Substitutions in a minibinder against a Rhodocytophaga DUF3471 protein

The target is a DUF3471 domain-containing protein from Rhodocytophaga, possibly just one domain of it.

Target sequence: MYFPFILILLLTSSFTTSTPTNSFSGLHFFNVADVKEYEGIYSFQEDSPVRKYTITSKDNDLYGEADSYGANKLVKQAEADTFVSTSTYGSTIIFTRDGSTKKVTGLRLIIQGNTLQASRDK

Starting binder: MSEEELDEEIKRRMKIMRDLVKRIIEIIEAIAKNGDDDDETEDLVKKLKEALLSLLIQFMIFLKALRAALLQQQ

Folding the sequences together gives this model.
Amino acid sequence: MYFPFILILLLTSSFTTSTPTNSFSGLHFFNVADVKEYEGIYSFQEDSPVRKYTITSKDNDLYGEADSYGANKLVKQAEADTFVSTSTYGSTIIFTRDGSTKKVTGLRLIIQGNTLQASRDK
Amino acid sequence: MSEEELDEEIKRRMKIMRDLVKRIIEIIEAIAKNGDDDDETEDLVKKLKEALLSLLIQFMIFLKALRAALLQQQ
């Protein structure tokens, strides 16, 4: 059994949210109000087990729903554009952006050892 | 991945799927027993949807492993 250097799992449960003291200026938390930039419908490739992922926001929280399987709150992680779902089975959502406009253009859904890629609908 | 590793992966996914199906049946039975508690029923339906999604993802992982094993037999 070896090997190799497959760096696996760094993207999954590696983040713990500690409860740092919040401060206003010099915020590292930032732009919580900007969760609206992620809102939208994202479409997976045709060979994917799910067709779409819907992102909504309420009271500065994000919610994600795969197809109609039920919406779950998304918890922001330390890494940019990275969230973890509160669903029973968990998942990680990493949004992707265009390199020049910086607009959110897609997401990767990492769930149960599988990575699904979706593009933002217009 | 070796043929032996693929065989173990397939067996592992089959066990996970069997356990998910058992869990799904238990949730359905709990919904059926839960006649008049709308909040508890809503929670159970949410759990059912999550289990169904999990089963779908596991089935896809299983099919990928099965395809890889079949291609190695060529």

Nothing here was measured: the structures and all effects on binding are a model's predictions.

Trial 1 makes A51→M/S54→D/L56→F/K64→H in the binder's second helix, with the starting design as the reference. A51 grazes target Y89, S54 lies against that ring and hydrogen-bonds to target Q112, L56 rests on target P49, and K64 hydrogen-bonds to target N114. Under these substitutions, predicted binding is far worse. No reliable complex emerges, so the loss cannot be traced to any one site.

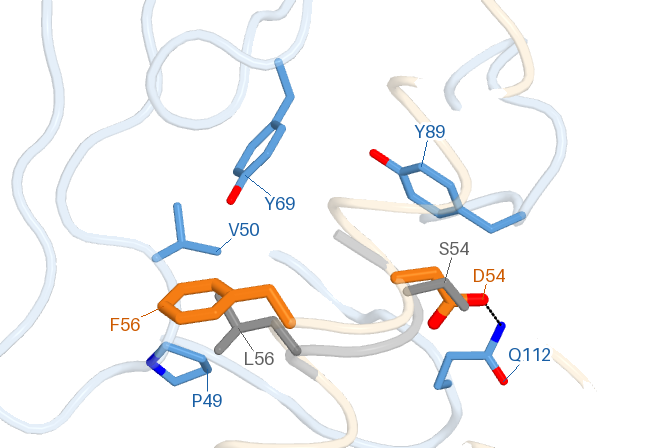
S54→D and L56→F near target P49, Y89 and Q112, with old side chains gray, new ones orange and target residues blue. Here and below, any dashes link polar atoms that lie close in one sampled model; the description keeps to bonds found in a majority of the models.

Trial 2 is K46→G/E50→R/L52→Y/L53→I. Binder K46 hydrogen-bonds to target N72, while E50 fits against the target's S87–Y89 loop, bonding to the backbone and side chain of T88. L52 brushes target Y69, and L53 contacts target Y69 and I111. Relative to the reference, the set seems to strongly disfavor complex formation. The placement is uncertain, but arginine plausibly cannot replace a carboxylate that accepts hydrogen bonds from the loop.

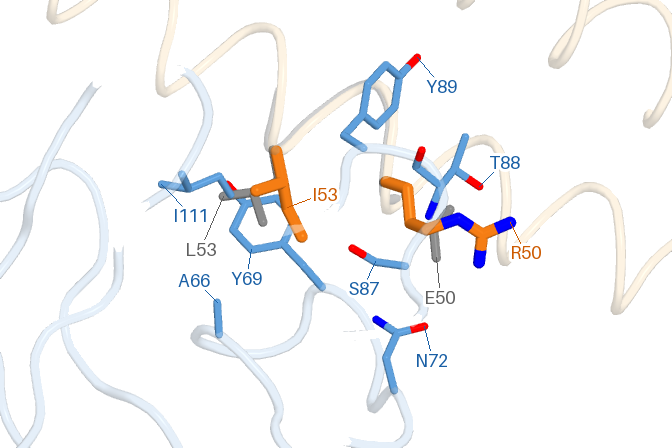
E50→R and L53→I overlaid on the earlier pose, near target Y69, T88 and I111.

Trial 3, E50→W/L52→W, puts indoles at the glutamate bonded to target T88 and the leucine skirting target Y69. The variant is predicted to associate far less readily, and has no dependable pose. Lost hydrogen bonds and added bulk could both contribute.

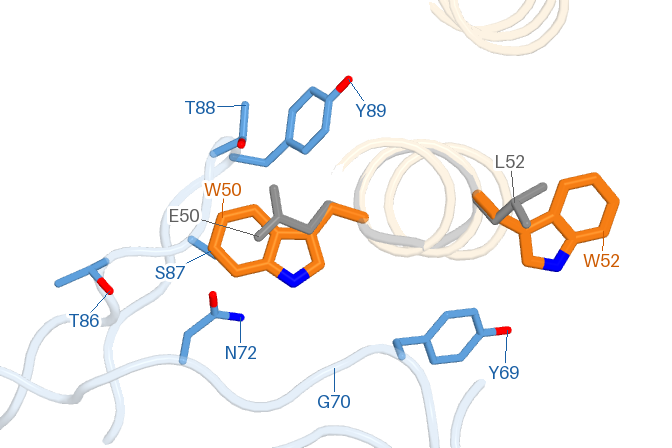
E50→W and L52→W overlaid on the earlier pose, near target Y69 and S87–Y89.

Trial 4, L53→Q/Q58→N, changes the leucine on target Y69 and I111 and shortens the glutamine bonded to target Q112. With this pair, predicted affinity stays about where it was, and the reference stands. Q53 keeps target Y69 but leaves I111, and N58 preserves the hydrogen bond. New bonds from binder R13 to the target Q112 backbone and binder E50 to target N72 may offset the lost packing.

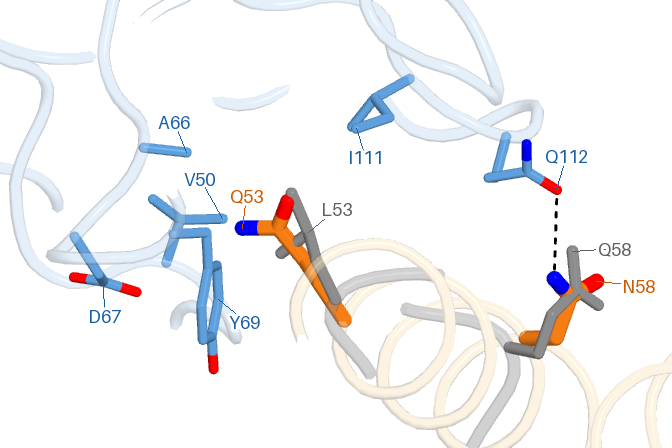
L53→Q and Q58→N near target Y69, I111 and Q112.

Trial 5 is L20→G/Q58→L. L20, on the first helix, leans on target Y89, and Q58 bonds to target Q112. Under this pair, modelled binding is worse, with no well-defined complex. Leucine cannot make the bond that asparagine preserved, and glycine both removes packing and tends to weaken a helix; either might be responsible.

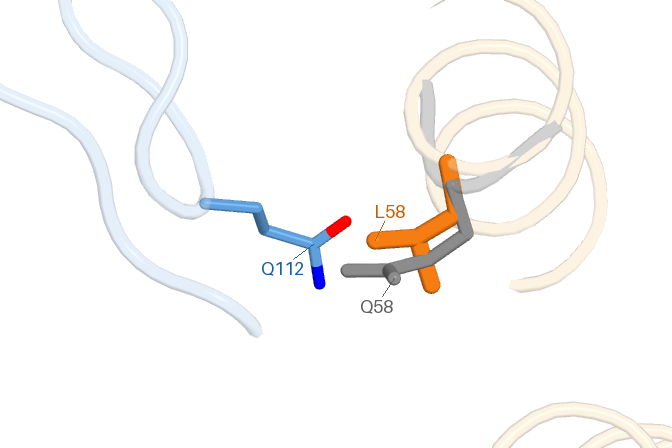
Q58→L overlaid on the earlier pose, beside target Q112.

Trial 6, E50→Y/A51→L, enlarges the glutamate on the target's S87–Y89 loop and the alanine just reaching target Y89. Relative to the reference, this is predicted to disfavor complex formation. The binder finds no convincing placement, perhaps because this loop suits a carboxylate with a small neighbor.

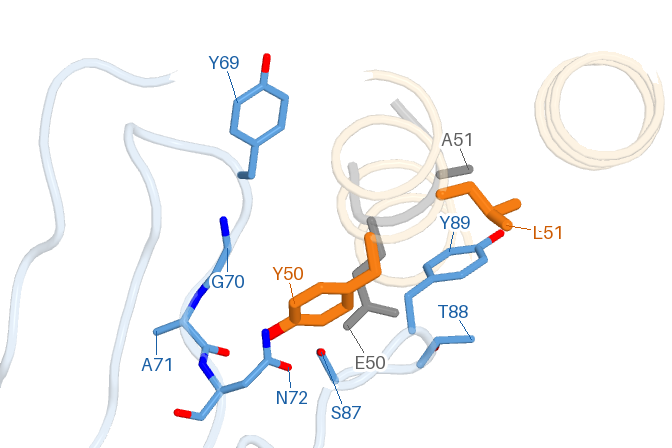
E50→Y and A51→L overlaid on the earlier pose, near target N72 and S87–Y89.

Trial 7 is E5→K/K46→A/E50→D/L56→I. Binder E5 is off the interface, K46 bonds to target N72, E50 to target T88, and L56 touches target P49. The variant is predicted to associate about as readily as the reference and is not kept. D50 hydrogen-bonds to target S87 and the backbone of T88 and Y89, while I56 moves onto target Y69. A46 has no lasting contact, so the bond from K46 looks dispensable here.

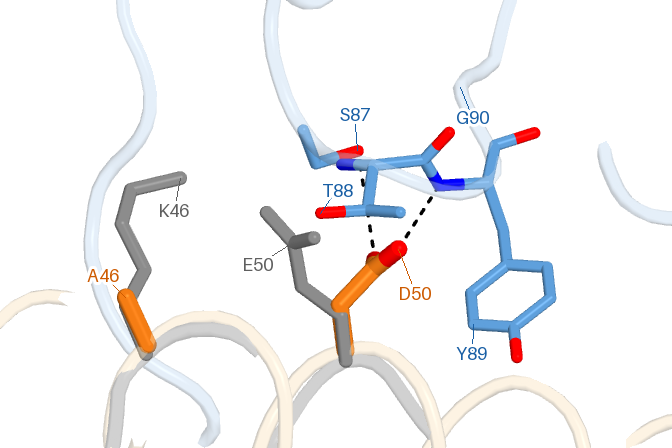
E50→D and K46→A near target S87–G90, with the old binder overlaid on the new pose.

Trial 8 is V21→S/I61→V. V21, on the first helix, has no persistent target contact, and I61 sits against target N114. With this pair, predicted affinity rises, and the variant becomes the reference. V61 retains that contact, and S21 makes no stable one. Packing appears between binder A51 and target Y89, binder L56 and target Y69, and binder Q58 and target Q112. The helix may seat more snugly, though neither substitution can be credited alone.

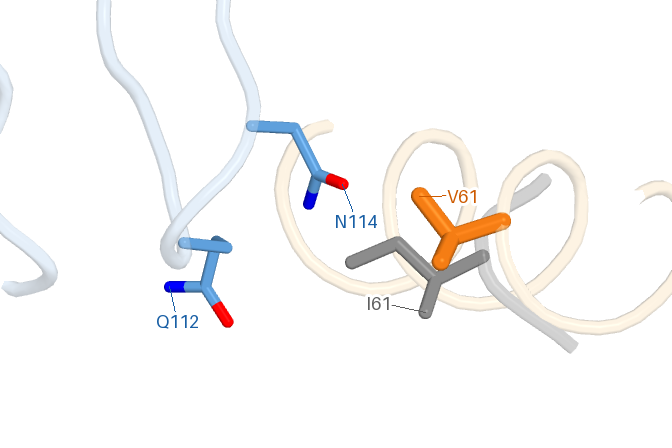
I61→V near target Q112 and N114.

Trial 9 is K47→M/E50→D/A51→M/I57→L. Binder K47 skims target T88, E50 bonds to it, A51 rests on target Y89, and I57 spans target P49 and I111. Under these substitutions, predicted binding is worse. D50 still bonds to target T88, M51 keeps Y89, and L57 adds target N114, but binder L56 and Q58 lose their recently gained packing. Since aspartate was tolerated earlier, the accompanying changes may be what unsettles the helix.

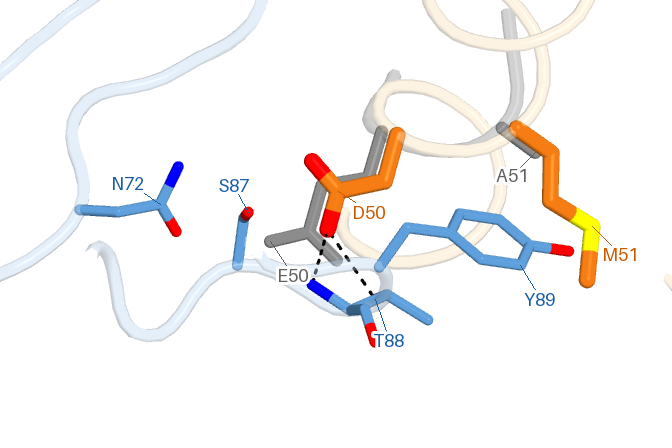
E50→D and A51→M near target N72 and S87–Y89.

Trial 10 is I16→V/L20→A/K47→A/L56→F. Binder I16 has no regular target contact, L20 meets target Y89, K47 grazes target T88, and L56 lies on target P49 and Y69. Relative to the reference, the set seems to strongly disfavor complex formation, and no trustworthy pose results. Phenylalanine may fit poorly at 56, but trimming the first helix could matter as much.

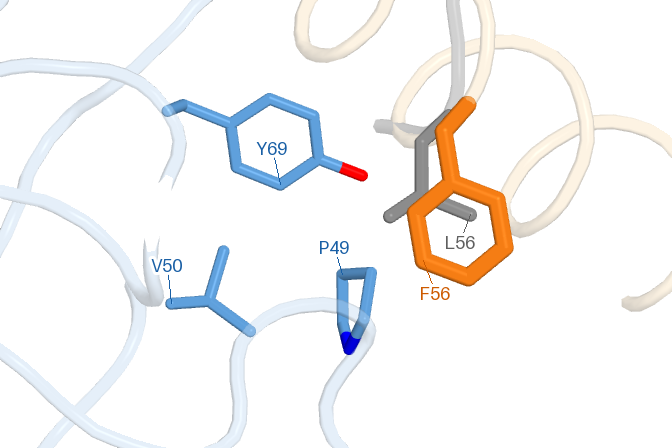
L56→F near target P49, V50 and Y69.

Trial 11 is K11→R/R23→D/M60→Y/V61→I. Binder K11 is clear of the target, R23 brushes target Y89, M60 covers target P49, and V61 touches target N114. The variant is predicted to associate more readily and becomes the reference. Y60 stays on the proline, a common partner for aromatic rings, and the other contacts are likewise unchanged, so they do not explain the gain. Isoleucine's return suggests that 61 accepts either branched residue.

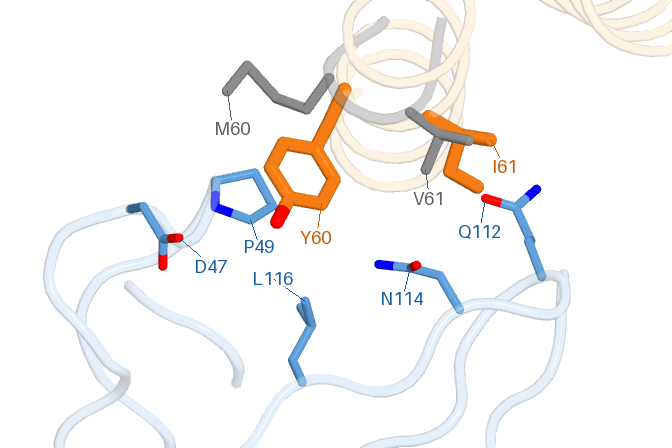
M60→Y and V61→I near target P49, N114 and L116.

Trial 12 is E50→T/A51→S/L56→Q/I61→V, at the binder's contacts with target S87–Y89, Y89, P49 and Y69, and N114, respectively. With these, predicted affinity falls sharply. Q56 gains hydrogen bonds to target Y69 and the P49 backbone, but T50 only packs against the loop and V61 hardly reaches target N114. Binder S51, L20 and S54 all come off target Y89. The new bonds apparently cannot repay what is lost around that loop.

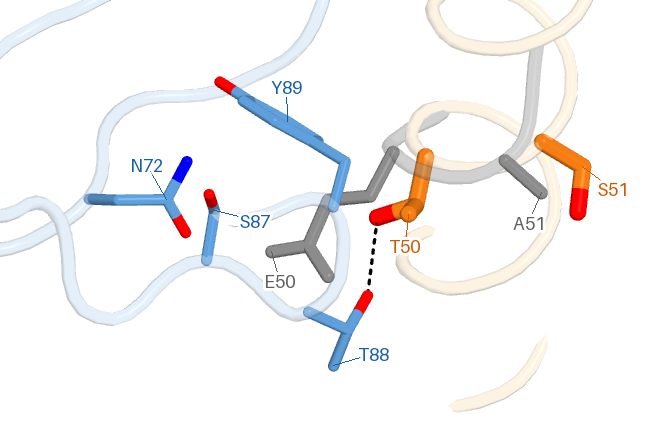
E50→T and A51→S near target N72 and S87–Y89.

Trial 13 is L56→M/I57→Y/Y60→M/K64→F. The first three residues surround target P49, with L56 also on target Y69 and I57 on target I111 and Q112; K64 bonds to target N114. Under this set, modelled binding is far worse, and the complex is poorly defined. Methionine served at 60 before, so crowding by Y57 or loss of the lysine's polar tip seems more likely.

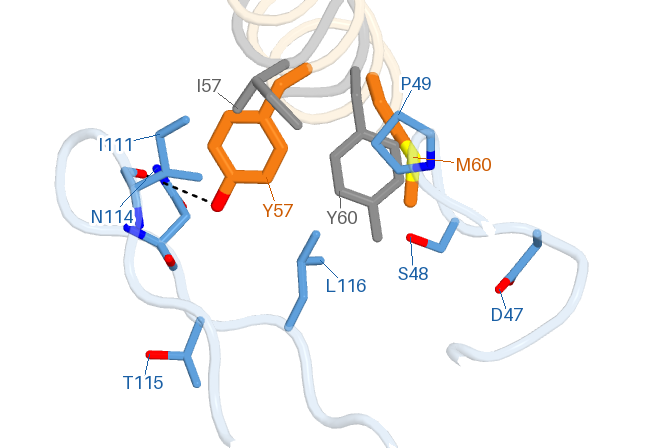
I57→Y and Y60→M near target P49, I111 and N114.

Trial 14 is E50→A/A51→I/S54→K/I61→V. Binder E50 and S54 hydrogen-bond to target T88 and Q112, respectively, and both join A51 on target Y89; I61 meets target N114. Relative to the reference, the set is predicted to strongly disfavor complex formation. A50 and K54 retain some packing but no hydrogen bonds, I51 leaves the target, and V61 scarcely touches it. Binder L20 also loses target Y89, again suggesting a loosened hold on that loop.

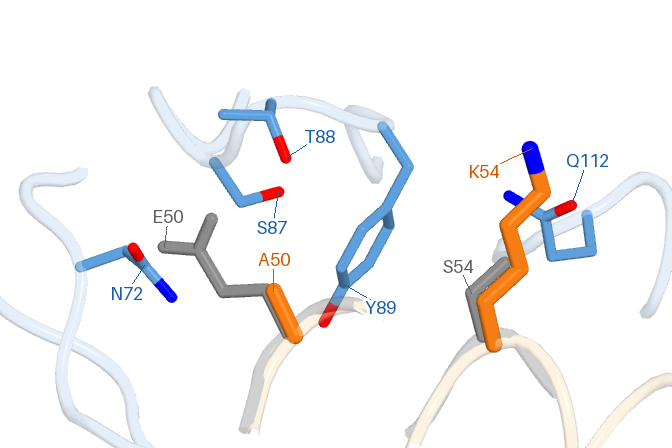
E50→A and S54→K near target T88, Y89 and Q112.

Trial 15 is R13→Y/K49→F/E50→L/L56→E. Binder R13 just reaches target Q112, K49 and L56 flank target Y69, with L56 also on P49, and E50 bonds to target T88. The variant is predicted to associate far less readily. With no credible pose, one can only suspect the reversal of chemistry: a hydrocarbon facing hydrogen-bond donors, and a charge facing nonpolar rings.

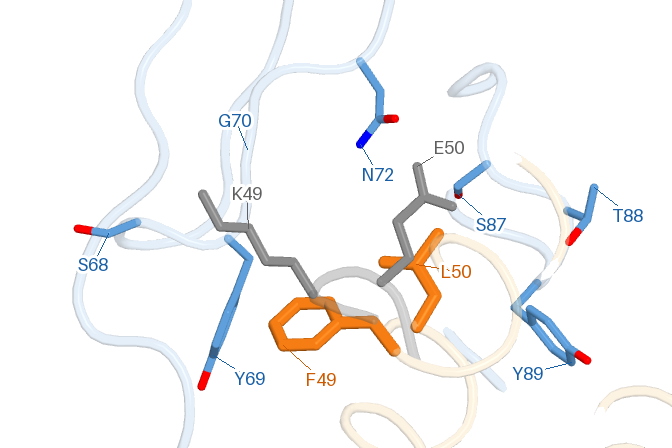
E50→L and K49→F near target Y69 and S87–Y89.

Trial 16 is L20→M/K47→P/S54→Y/L56→Y. Binder L20 and S54 touch target Y89, S54 also bonds to target Q112, K47 skims target T88, and L56 bridges target P49 and Y69. With these, predicted affinity falls. The binder shifts: Y54 packs against target Y89 and Q112, and Y56 bonds to the target P49 backbone, but M20 and P47 are out of contact. Binder I57 loses target I111, and binder R18 nears the similarly charged target R51. The larger rings may displace the helix, and proline may distort it.

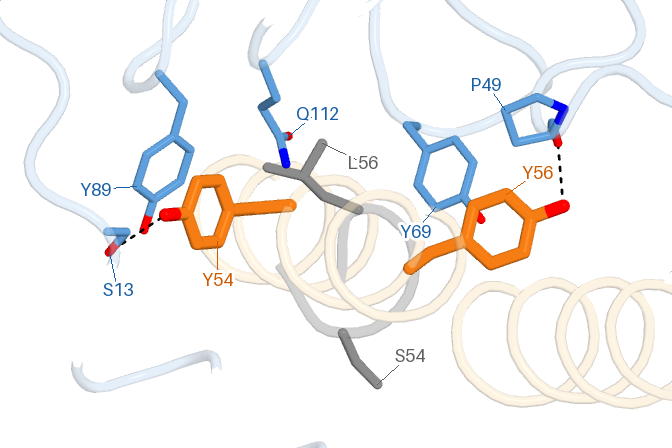
S54→Y and L56→Y near target P49, Y89 and Q112, with the old binder overlaid on the new pose.

Trial 17 is I31→R/Y60→M/I61→V/Q72→A. Binder I31 and Q72 make no consistent target contact, Y60 lies on target P49, and I61 on target N114. Under these substitutions, predicted binding is better, making this the reference. The pose shifts, with M60 reaching target P49, N114 and L116 as V61 recedes; R31 and A72 remain off the interface. Binder R11 now packs against target E46 and D47, and binder M14 against D47, while binder L20 and A51 give up target Y89. Recruiting the first helix to this acidic loop may explain the gain, though no substitution is isolated.

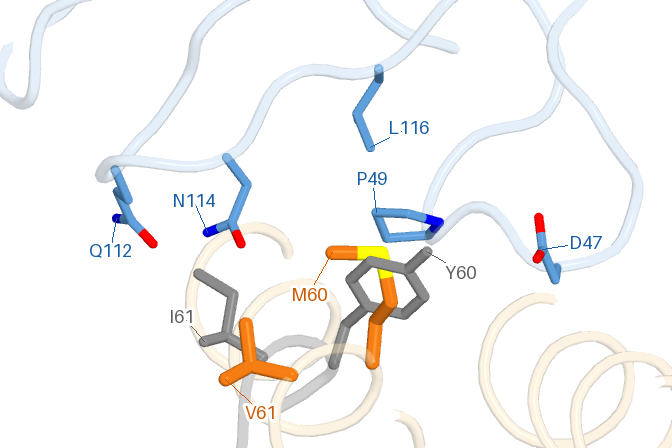
Y60→M and I61→V near target P49, N114 and L116.

Trial 18 is R11→K/I24→M/L53→F/S54→I. Binder R11 lies along target E46 and D47, I24 is off the interface, L53 touches target Y69 and Y89, and S54 bonds to target Q112. Relative to the reference, the set seems to leave complex formation about unaffected, and it is not kept. K11 forms a salt bridge with target E46, F53 adds target V50, A66 and I111, and I54 packs against target Y89, I111 and Q112. These gains may be cancelled by lost polar links, from binder 54 to target Q112, binder K49 to the target S68 backbone, and binder K64 to target D47.

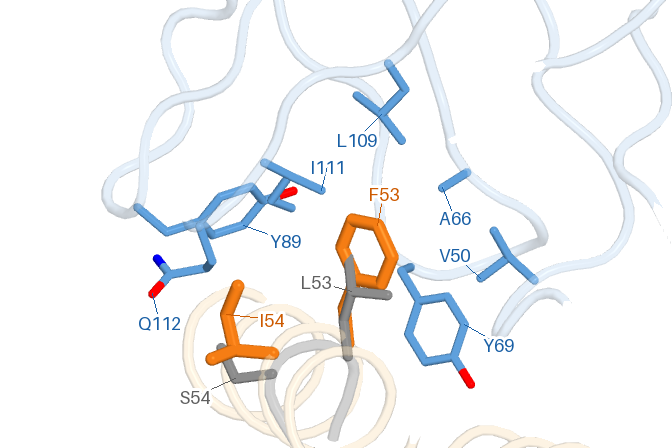
L53→F and S54→I near target Y69, Y89, I111 and Q112.

Trial 19, L6→I/A69→E, changes two binder residues with no sustained target contact. The variant is predicted to associate about as readily, so the reference stands. Both sites stay off the interface. Elsewhere, a little added packing, including binder L53 on target I111, may balance the lost salt bridge between binder K64 and target D47.

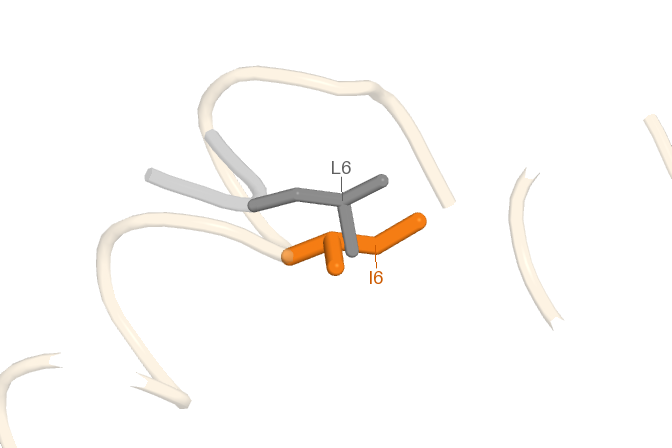
L6→I, with no target residue near enough to be drawn.

The best design overall is that of trial 17, predicted to bind far better than the start and with a confidently modelled interface. It carries K11→R/V21→S/R23→D/I31→R/I61→V/Q72→A.

Final binder: MSEEELDEEIRRRMKIMRDLSKDIIEIIEARAKNGDDDDETEDLVKKLKEALLSLLIQFMVFLKALRAALLAQQ

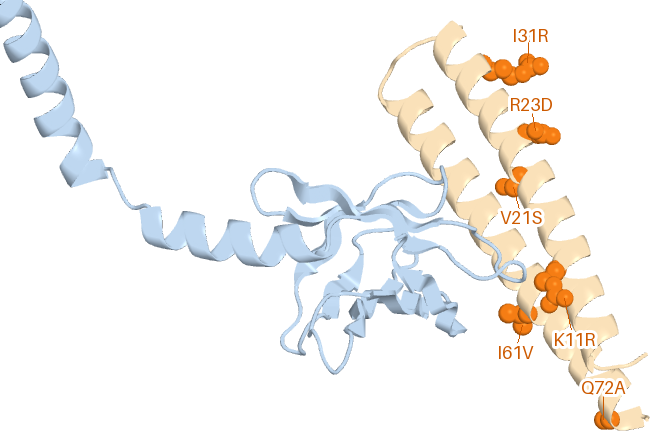
The whole final complex, target pale blue and binder pale orange, with side chains that differ from the start as orange spheres.

The predictions favor a second helix that lays nonpolar side chains over target P49, Y69, Y89 and I111: L53, aliphatic residues at 56 and 57, and M60, which extends to target L116. Position 53 also tolerates glutamine or phenylalanine in the combinations tried, and 61 takes valine or isoleucine. Around this patch they favor polar anchors: a carboxylate at binder 50 for the target's T88 loop, S54 for target Q112, K49 for the target S68 backbone, and K64 for target D47.

The first helix completes the modelled interface. A basic residue at 11 suits target E46 and D47, M14 covers target D47 and P49, and S21 and I25 meet target Y69 by hydrogen bonding and packing, respectively. Binder R18 bonds to the backbone of target E46 and S48, despite the nearby positive charge of target R51.

The predictions argue against giving up the acid at 50, enlarging A51, placing aromatics at 56 or 57, and replacing K64. Each was tried only alongside other substitutions, so these remain inferences. Extra packing or hydrogen bonds bring no predicted benefit in the variants that also surrender the existing polar anchors.